User: The target is a DUF2249 domain-containing protein from Nitrososphaerota.

Target sequence: MRIVTKESSDILSELKRLVGAYGEILEEYGGFAIKIIDERKFPWPDVCQLLLRLNHEVWIERRGDGLYMVSKPVSD

Starting antibody Fv, numbered sequentially along each chain: VH: DVQLQESGPGLVKPSQSLSLTCTVTGYSEDIFSLWNWIRQFPGNELEWMGYITDDENIRYNPSLKSRISITRDTSKNQFFLQLNPVTTEDTATYYCARFDVPVILFGYWGQGTLVTVSA VL: DIKMTQSPSLMSASPGEKVTMTCSASSSKYFLYWYQQKPRSSPKPWIYLTSNLASGVPARFSGSGSGTSYSLTISSMEAEDAATYYCQQWARSLFTFGAGTKLEIK

Folding the sequences together gives this model.
């Protein structure tokens, strides 16, 4: 059994480490909006795994300034 | 490599409970996964039913939410489907499948088991 | 509510022909996948994240699309490609499958 507990600041730091220059991270109402800067180098699997382990819903969303990977905590 | 195998009764009566077991072999705990039930109706339409994660977080298809339960037994590398009550419209081939998060796709499927709901 | 529409439901192609099938969705907020299924077999992963080929998939296959419109293309049909192809999306913890495109060889 793997039990991993992370504080919010640790999670943001890990996301920044994963995405590097290939994305920009915004915090949004308990979740994240990650602008995808370089789709070919963006670390889709690692970011998805992190967000899913937080029990977030994950999806892709086009906004006025580009493409985003968005996550929110599952509330239901 | 990882292998999944469905087992359970092939015939269930209407208004009863459908119970299936997925037995997983070759599983590595290093890979975070979603453990899913997916069914295929006689017309070949596929329907995702729900999943349970390695951390025991659960999501169900909203269309099934009042009837479905997914659980797991990590000591036996098994996870389970319960659908109650059933009608003849639940006749389908039931698959268990692993959504492989490192590659973000359903990489491993069982062979499927036909369940017929008939009086 | 996310709905996926695959077109056509049935098609045929001769060996060597280029094949294209489509998958449309009512929303653009999802990850997009394709699966191949042959009779009496479980679906096999084929294309993930719109355009990446799963392990073992021949290079004649490609996937493309964005927003609400996606396609699977076979540059040159081979007999072994006859199968049913399903698109599938993942968004907000939900998985949804299209109705499938059955591809037959002439």
């Amino acid at each position: 059994m793997r039990i991993v507990t992370k504080e919010s600041s640790d999670i943001l730091s890990e996301l920044k480490r994963l995405v590097g220059a290939y994305g920009e991270i915004l915090e949004e109402y308990g979740g994240f909006a990650i602008k995808i800067i370089d789709e070919r180098k963006f670390p889709w699997p690692d970011v998805c795994q992190l967000l899913l382990r937080l029990n977030h819903e994950v999806w892709i969303e086009r906004r006025g300034d580009g493409l985003y990977m968005v996550s929110k905590p599952v509330s239901d | 490599d990882v292998q999944l195998q469905e087992s359970g009764p092939g015939l269930v009566k209407p208004s009863q409970s459908l119970s299936l077991t997925c037995t997983v072999t070759g599983y590595s705990e290093d890979i975070f996964s979603l453990w899913n039930w997916i069914r295929q109706f006689p017309g070949n339409e596929l329907e995702w039913m729900g999943y349970i994660t390695d951390d025991e977080n659960i999501r169900y298809n909203p269309s099934l939410k009042s009837r479905i339960s997914i659980t797991r037994d990590t000591s036996k590398n098994q996870f389970f489907l319960q659908l109650n009550p059933v009608t003849t419209e639940d006749t389908a081939t039931y698959y268990c499948a692993r959504f492989d998060v490192p590659v973000i796709l359903f990489g491993y499927w069982g062979q499927g088991t036909l369940v017929t709901v008939s009086a | 509510d996310i709905k996926m529409t695959q077109s056509p439901s049935l098609m045929s192609a001769s060996p060597g022909e280029k094949v294209t099938m489509t998958c449309s969705a009512s929303s653009s907020k999802y990850f997009l996948y394709w699966y191949q299924q042959k009779p009496r077999s479980s679906p096999k992963p084929w294309i993930y994240l719109t355009s990446n080929l799963a392990s073992g998939v021949p290079a004649r296959f490609s996937g493309s699309g964005s927003g609400t419109s996606y396609s699977l293309t076979i540059s040159s049909m081979e007999a072994e490609d006859a199968a049913t192809y399903y698109c599938q999306q993942w968004a907000r913890s939900l998985f949804t499958f299209g109705a499938g495109t059955k591809l037959e060889i002439k």

Model: Every structure and binding effect here is predicted by computation rather than measured.

User: What's the binding verdict on VH D55N with VL S28T and S93Y?

Model: Unfavorable: weaker predicted binding. In CDR-H2, Asp55 forms a salt bridge with the target's Arg53, which neutral Asn only grazes. Both VL positions remain marginal, and the antibody shifts. The lost charge pairing is a plausible cause, though the mutations aren't tested separately.

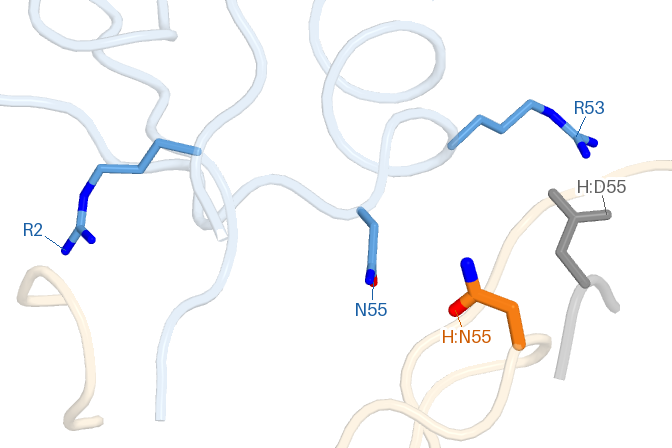
VH D55N, old side chain gray and new orange, with the target's Arg2, Arg53 and Asn55 in blue. Dashes in these pictures mark polar contacts in a single prediction; only those that persist from model to model count as bonds in the text.

User: Are VH F32Y and R59W with VL L49I expected to enhance or reduce affinity?

Model: Expected to reduce it. In the parent, VH Phe32 lies against the target's Gln49, Leu52 and Arg53, VH Arg59 pairs with its Glu57, and VL Leu49 makes no lasting contact. Trp cannot keep that salt bridge, but the mutant has no reliable placement, so the cause is uncertain.

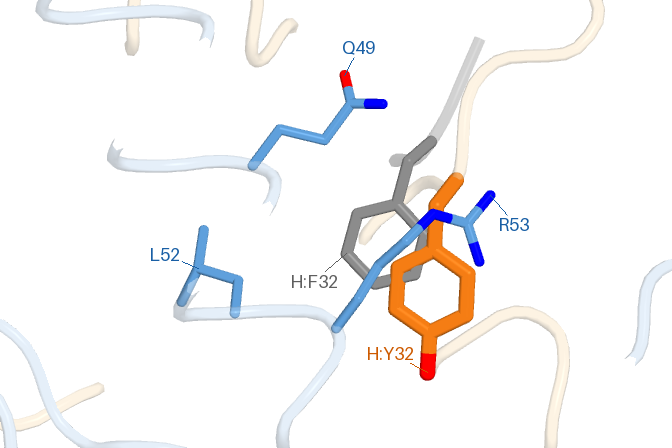
VH F32Y overlaid on the parent's pose, with target Gln49, Leu52 and Arg53.

User: Does VH D30H with VL S28A and R92L give the target a stronger partner than the parent?

Model: No, a weaker one, as modelled. In CDR-L3, Leu92 keeps the backbone hydrogen bond to the target's Val58 and the packing on Trp59, but loses arginine's salt bridge to Glu57. The other positions contribute little either way, so losing a polar partner for Glu57 may be the cost.

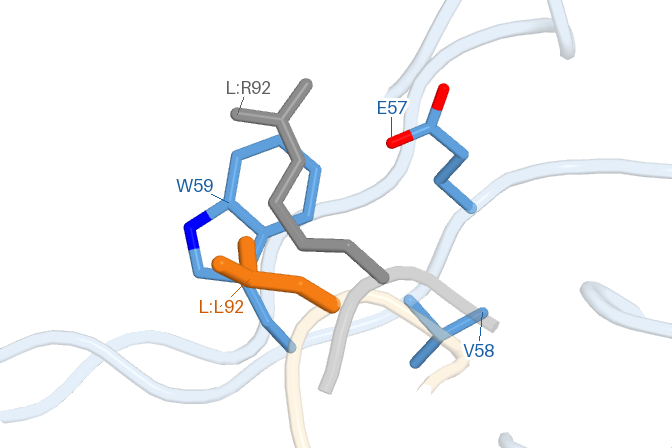
VL R92L with target Glu57, Val58 and Trp59.

User: What's the verdict on VH E29V with VL K29V?

Model: Strongly unfavorable: much weaker predicted binding, with no dependable pose. In the parent, VH Glu29 has no stable contact, while Lys29 in CDR-L1 rests on the target's Trp59 and Glu61. That makes the lysine the likelier loss.

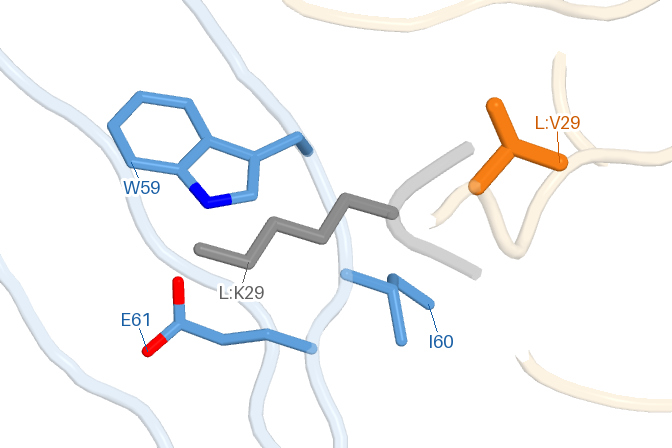
VL K29V with target Trp59, Ile60 and Glu61.

User: Is VH F32L affinity-enhancing or affinity-reducing?

Model: Expected to be reducing. This CDR-H1 leucine still meets the target's Gln49 and Leu52 and adds a backbone hydrogen bond to Gln49, but no longer covers Arg53. The antibody shifts, and VL Arg92 loses its bond to target Val58. The flat ring may help seat the whole Fv.

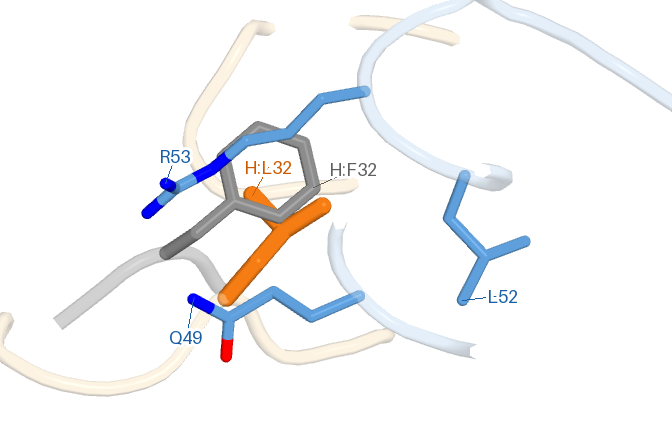
VH F32L with target Gln49, Leu52 and Arg53.

User: Does VH F32G make a stronger partner?

Model: No, a predicted weaker one. Without a side chain, the position gives up its packing and merely brushes the target's Pro45. The antibody moves much as it does with leucine, and new contacts from CDR-H3 apparently fail to compensate.

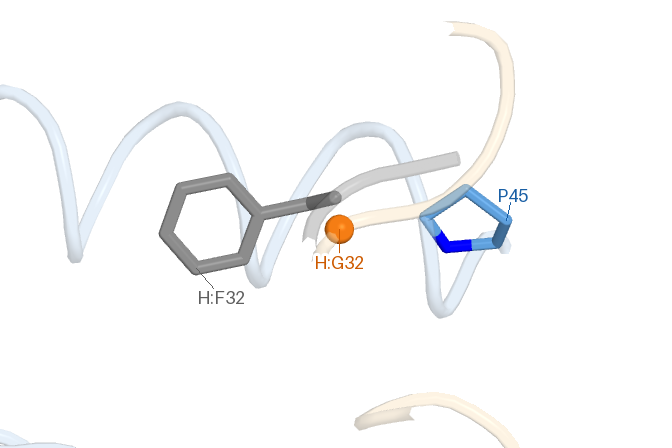
VH F32G near target Pro45, with the parent overlaid on the new pose.

User: What's the verdict on VL K29L alone?

Model: Strongly unfavorable: much weaker predicted binding, and no trustworthy pose to inspect. Like valine, leucine lacks lysine's reach and positive charge, which may suit a position beside the target's Trp59 and acidic Glu61.

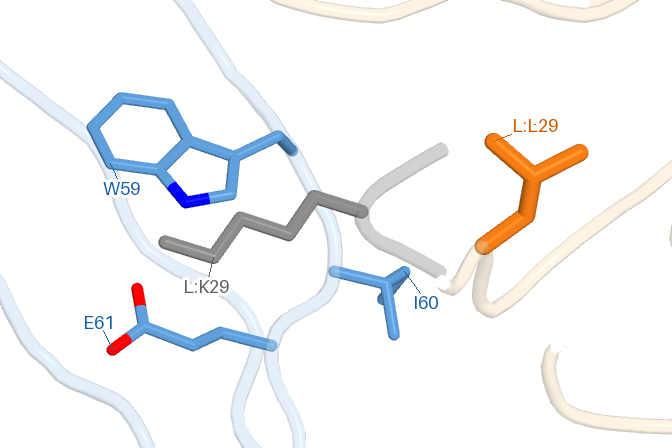
VL K29L overlaid on the parent's pose, with target Trp59, Ile60 and Glu61.

User: Should VH I104V enhance or reduce affinity?

Model: It is expected to reduce it. Ile104 in CDR-H3 packs against the target's Trp44, whereas valine, a carbon shorter, only skims Cys48. This hydrophobic patch seems to need the longer side chain.

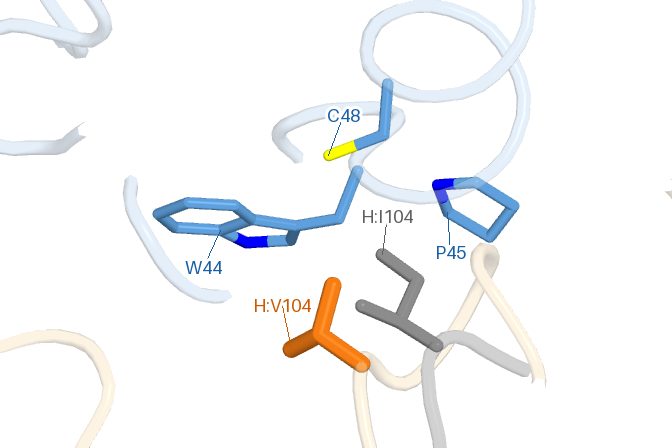
VH I104V with target Trp44, Pro45 and Cys48.

User: Does VH V101I give the target a stronger partner?

Model: Yes, a stronger one by prediction, and it becomes the parent. In CDR-H3, isoleucine keeps valine's contacts with the target's Gln49 and Leu52 and also reaches Pro45, probably covering the helix more fully. VL Lys29 gains a salt bridge to target Glu61 too.

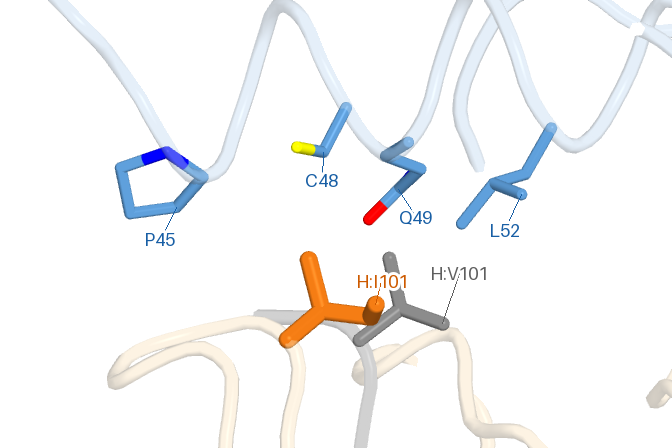
VH V101I with target Pro45, Cys48, Gln49 and Leu52.

User: What's the verdict on VH F32Y with VL Y30R?

Model: Strongly unfavorable: much weaker predicted binding, with no settled pose. The mutant adds a hydroxyl to the ring lying on the target's helix, and puts a charge where VL Tyr30 lightly touches target Ile60. Either could be responsible, since F32Y is never tested alone.

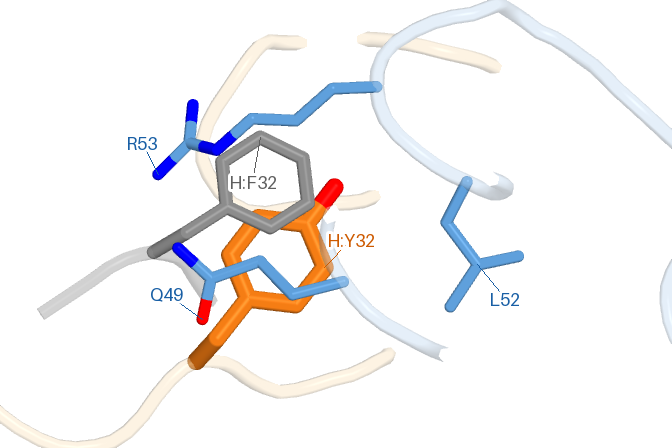
VH F32Y with target Gln49, Leu52 and Arg53.

User: Are VH F32G, I58T and I104L together enhancing or reducing?

Model: Expected to be reducing. Leu104 keeps the target's Trp44 and adds Ile60, and position 58 stays out of contact. But Gly32 hardly reaches target Gln49 and Leu52, and the antibody shifts. F32G already lowers predicted binding alone, so it may mask whatever the leucine does.

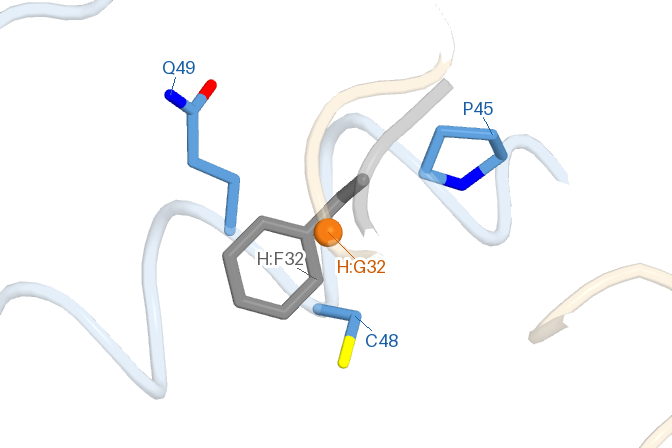
VH F32G with target Pro45, Cys48 and Gln49, the parent overlaid on the new pose.

User: Does VH I104V with VL Y30T and F31T make a stronger partner?

Model: No, a weaker one, as computed. VL Phe31 packs against the target's Trp44, Trp59 and Ile60, while Thr31 makes only glancing contacts and Thr30 no lasting ones. Val104 does reach Trp44 in the shifted pose. Shrinking all these side chains probably leaves the hydrophobic surface poorly covered.

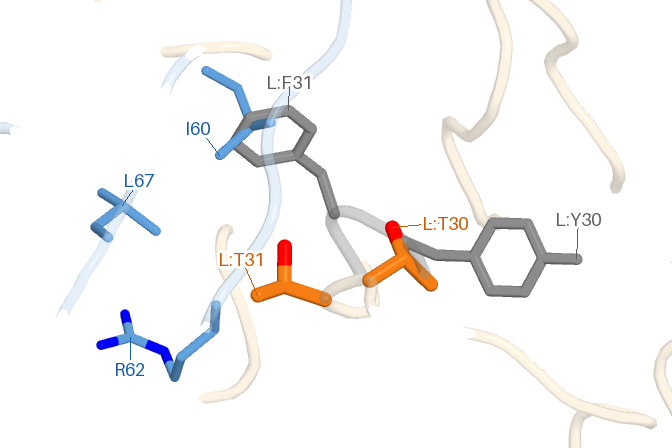
VL F31T and Y30T with target Ile60, Arg62 and Leu67, the parent overlaid on the new pose.

User: What's the verdict on VL S28Y, R92H and S93N?

Model: Favorable: stronger predicted binding, so all are carried forward. Where Ser28 scarcely touches the target, Tyr28 lies on its Ile60 and Leu67. His92 keeps the backbone bond to target Val58 and hydrogen-bonds to Glu57. Asn93 replaces another marginal serine and bonds to the backbone of target His56 and Val58, suggesting that an amide suits this strand. VL Lys29 loses its packing, yet the set wins, with no single mutation isolated.

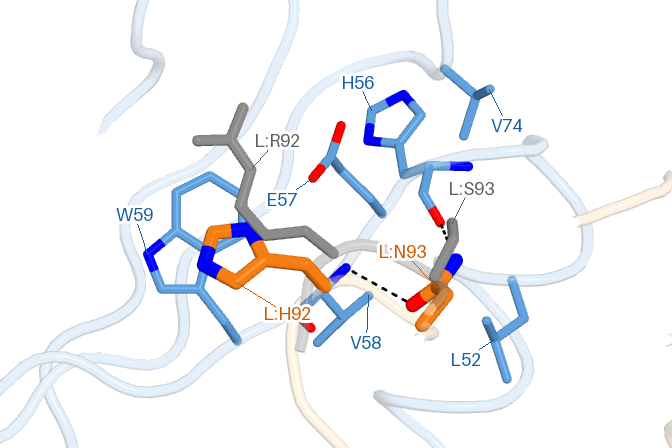
VL R92H and S93N with target His56, Glu57, Val58 and Trp59.

User: Is VH T53N with I104L enhancing or reducing?

Model: Expected to be enhancing, and this is the new parent. Leu104 retains isoleucine's contacts with the target's Trp44 and Pro45 and adds Cys48, perhaps because it branches farther from the backbone. Asn53 goes from no stable contact to grazing target Leu52. The contacts point to the leucine, but cannot establish its share.

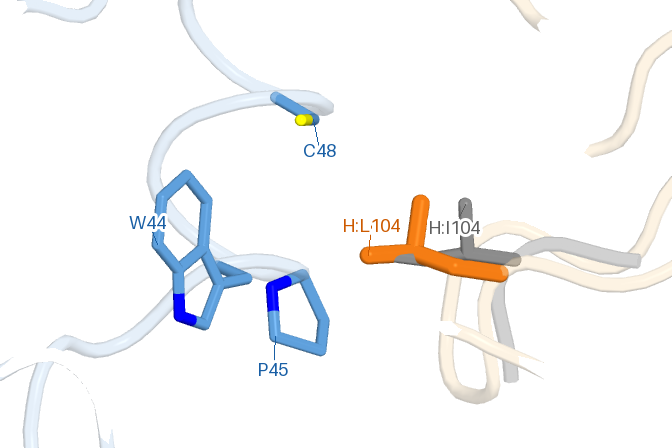
VH I104L with target Trp44, Pro45 and Cys48.

User: Does VH I101F give the target a stronger partner?

Model: No, a predicted weaker one. Phenylalanine keeps the target's Gln49 and Leu52 and adds Cys48, but VH Leu104 loses Cys48 and VL Tyr30 loses a hydrogen bond to target Trp44. The larger ring may crowd its neighbors.

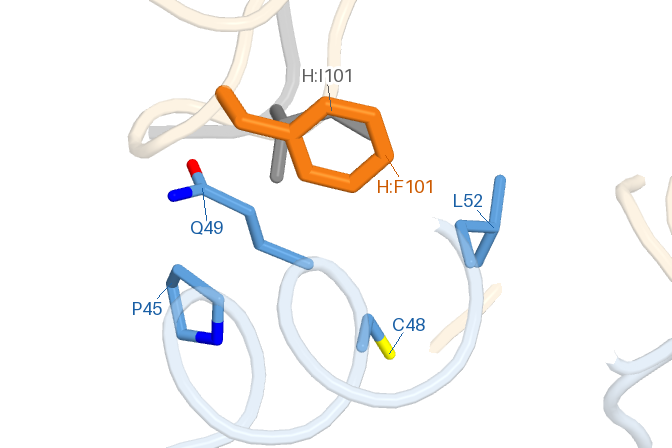
VH I101F with target Pro45, Cys48, Gln49 and Leu52.

User: Which design is best overall?

Model: The one carrying VH T53N, V101I and I104L with VL S28Y, R92H and S93N. It has a confident modelled interface and far better predicted binding than the start.

Final sequence: VH: DVQLQESGPGLVKPSQSLSLTCTVTGYSEDIFSLWNWIRQFPGNELEWMGYINDDENIRYNPSLKSRISITRDTSKNQFFLQLNPVTTEDTATYYCARFDIPVLLFGYWGQGTLVTVSA VL: DIKMTQSPSLMSASPGEKVTMTCSASSYKYFLYWYQQKPRSSPKPWIYLTSNLASGVPARFSGSGSGTSYSLTISSMEAEDAATYYCQQWAHNLFTFGAGTKLEIK

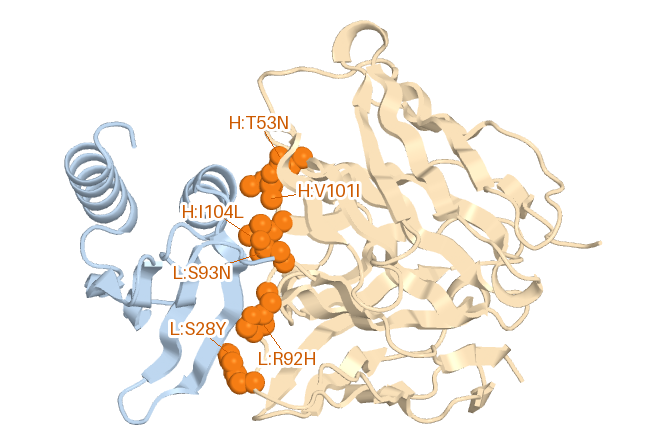
The final complex, target pale blue and antibody pale orange, with mutated side chains as orange spheres.

User: What does this target want from a binder?

Model: The predictions favor snug hydrophobic cover from the target's Trp44 to Arg53: Phe at VH 32, Ile at VH 101 and probably Leu at VH 104. Aromatics at VL 28, 30 and 31 cover target Ile60 and its surroundings.

They also favor polar partners nearby: VH Asp55 for target Arg53, VH Arg59 for Glu57, and VL His92 and Asn93 bonding along the strand from His56 to Val58. These preferences, like those for the VL aromatics, rest on combined mutants.

The clearest things to avoid are a hydrophobic replacement for VL Lys29, although the final contacts don't explain its importance, smaller side chains at VH 32 or 104, and an aromatic ring at VH 101.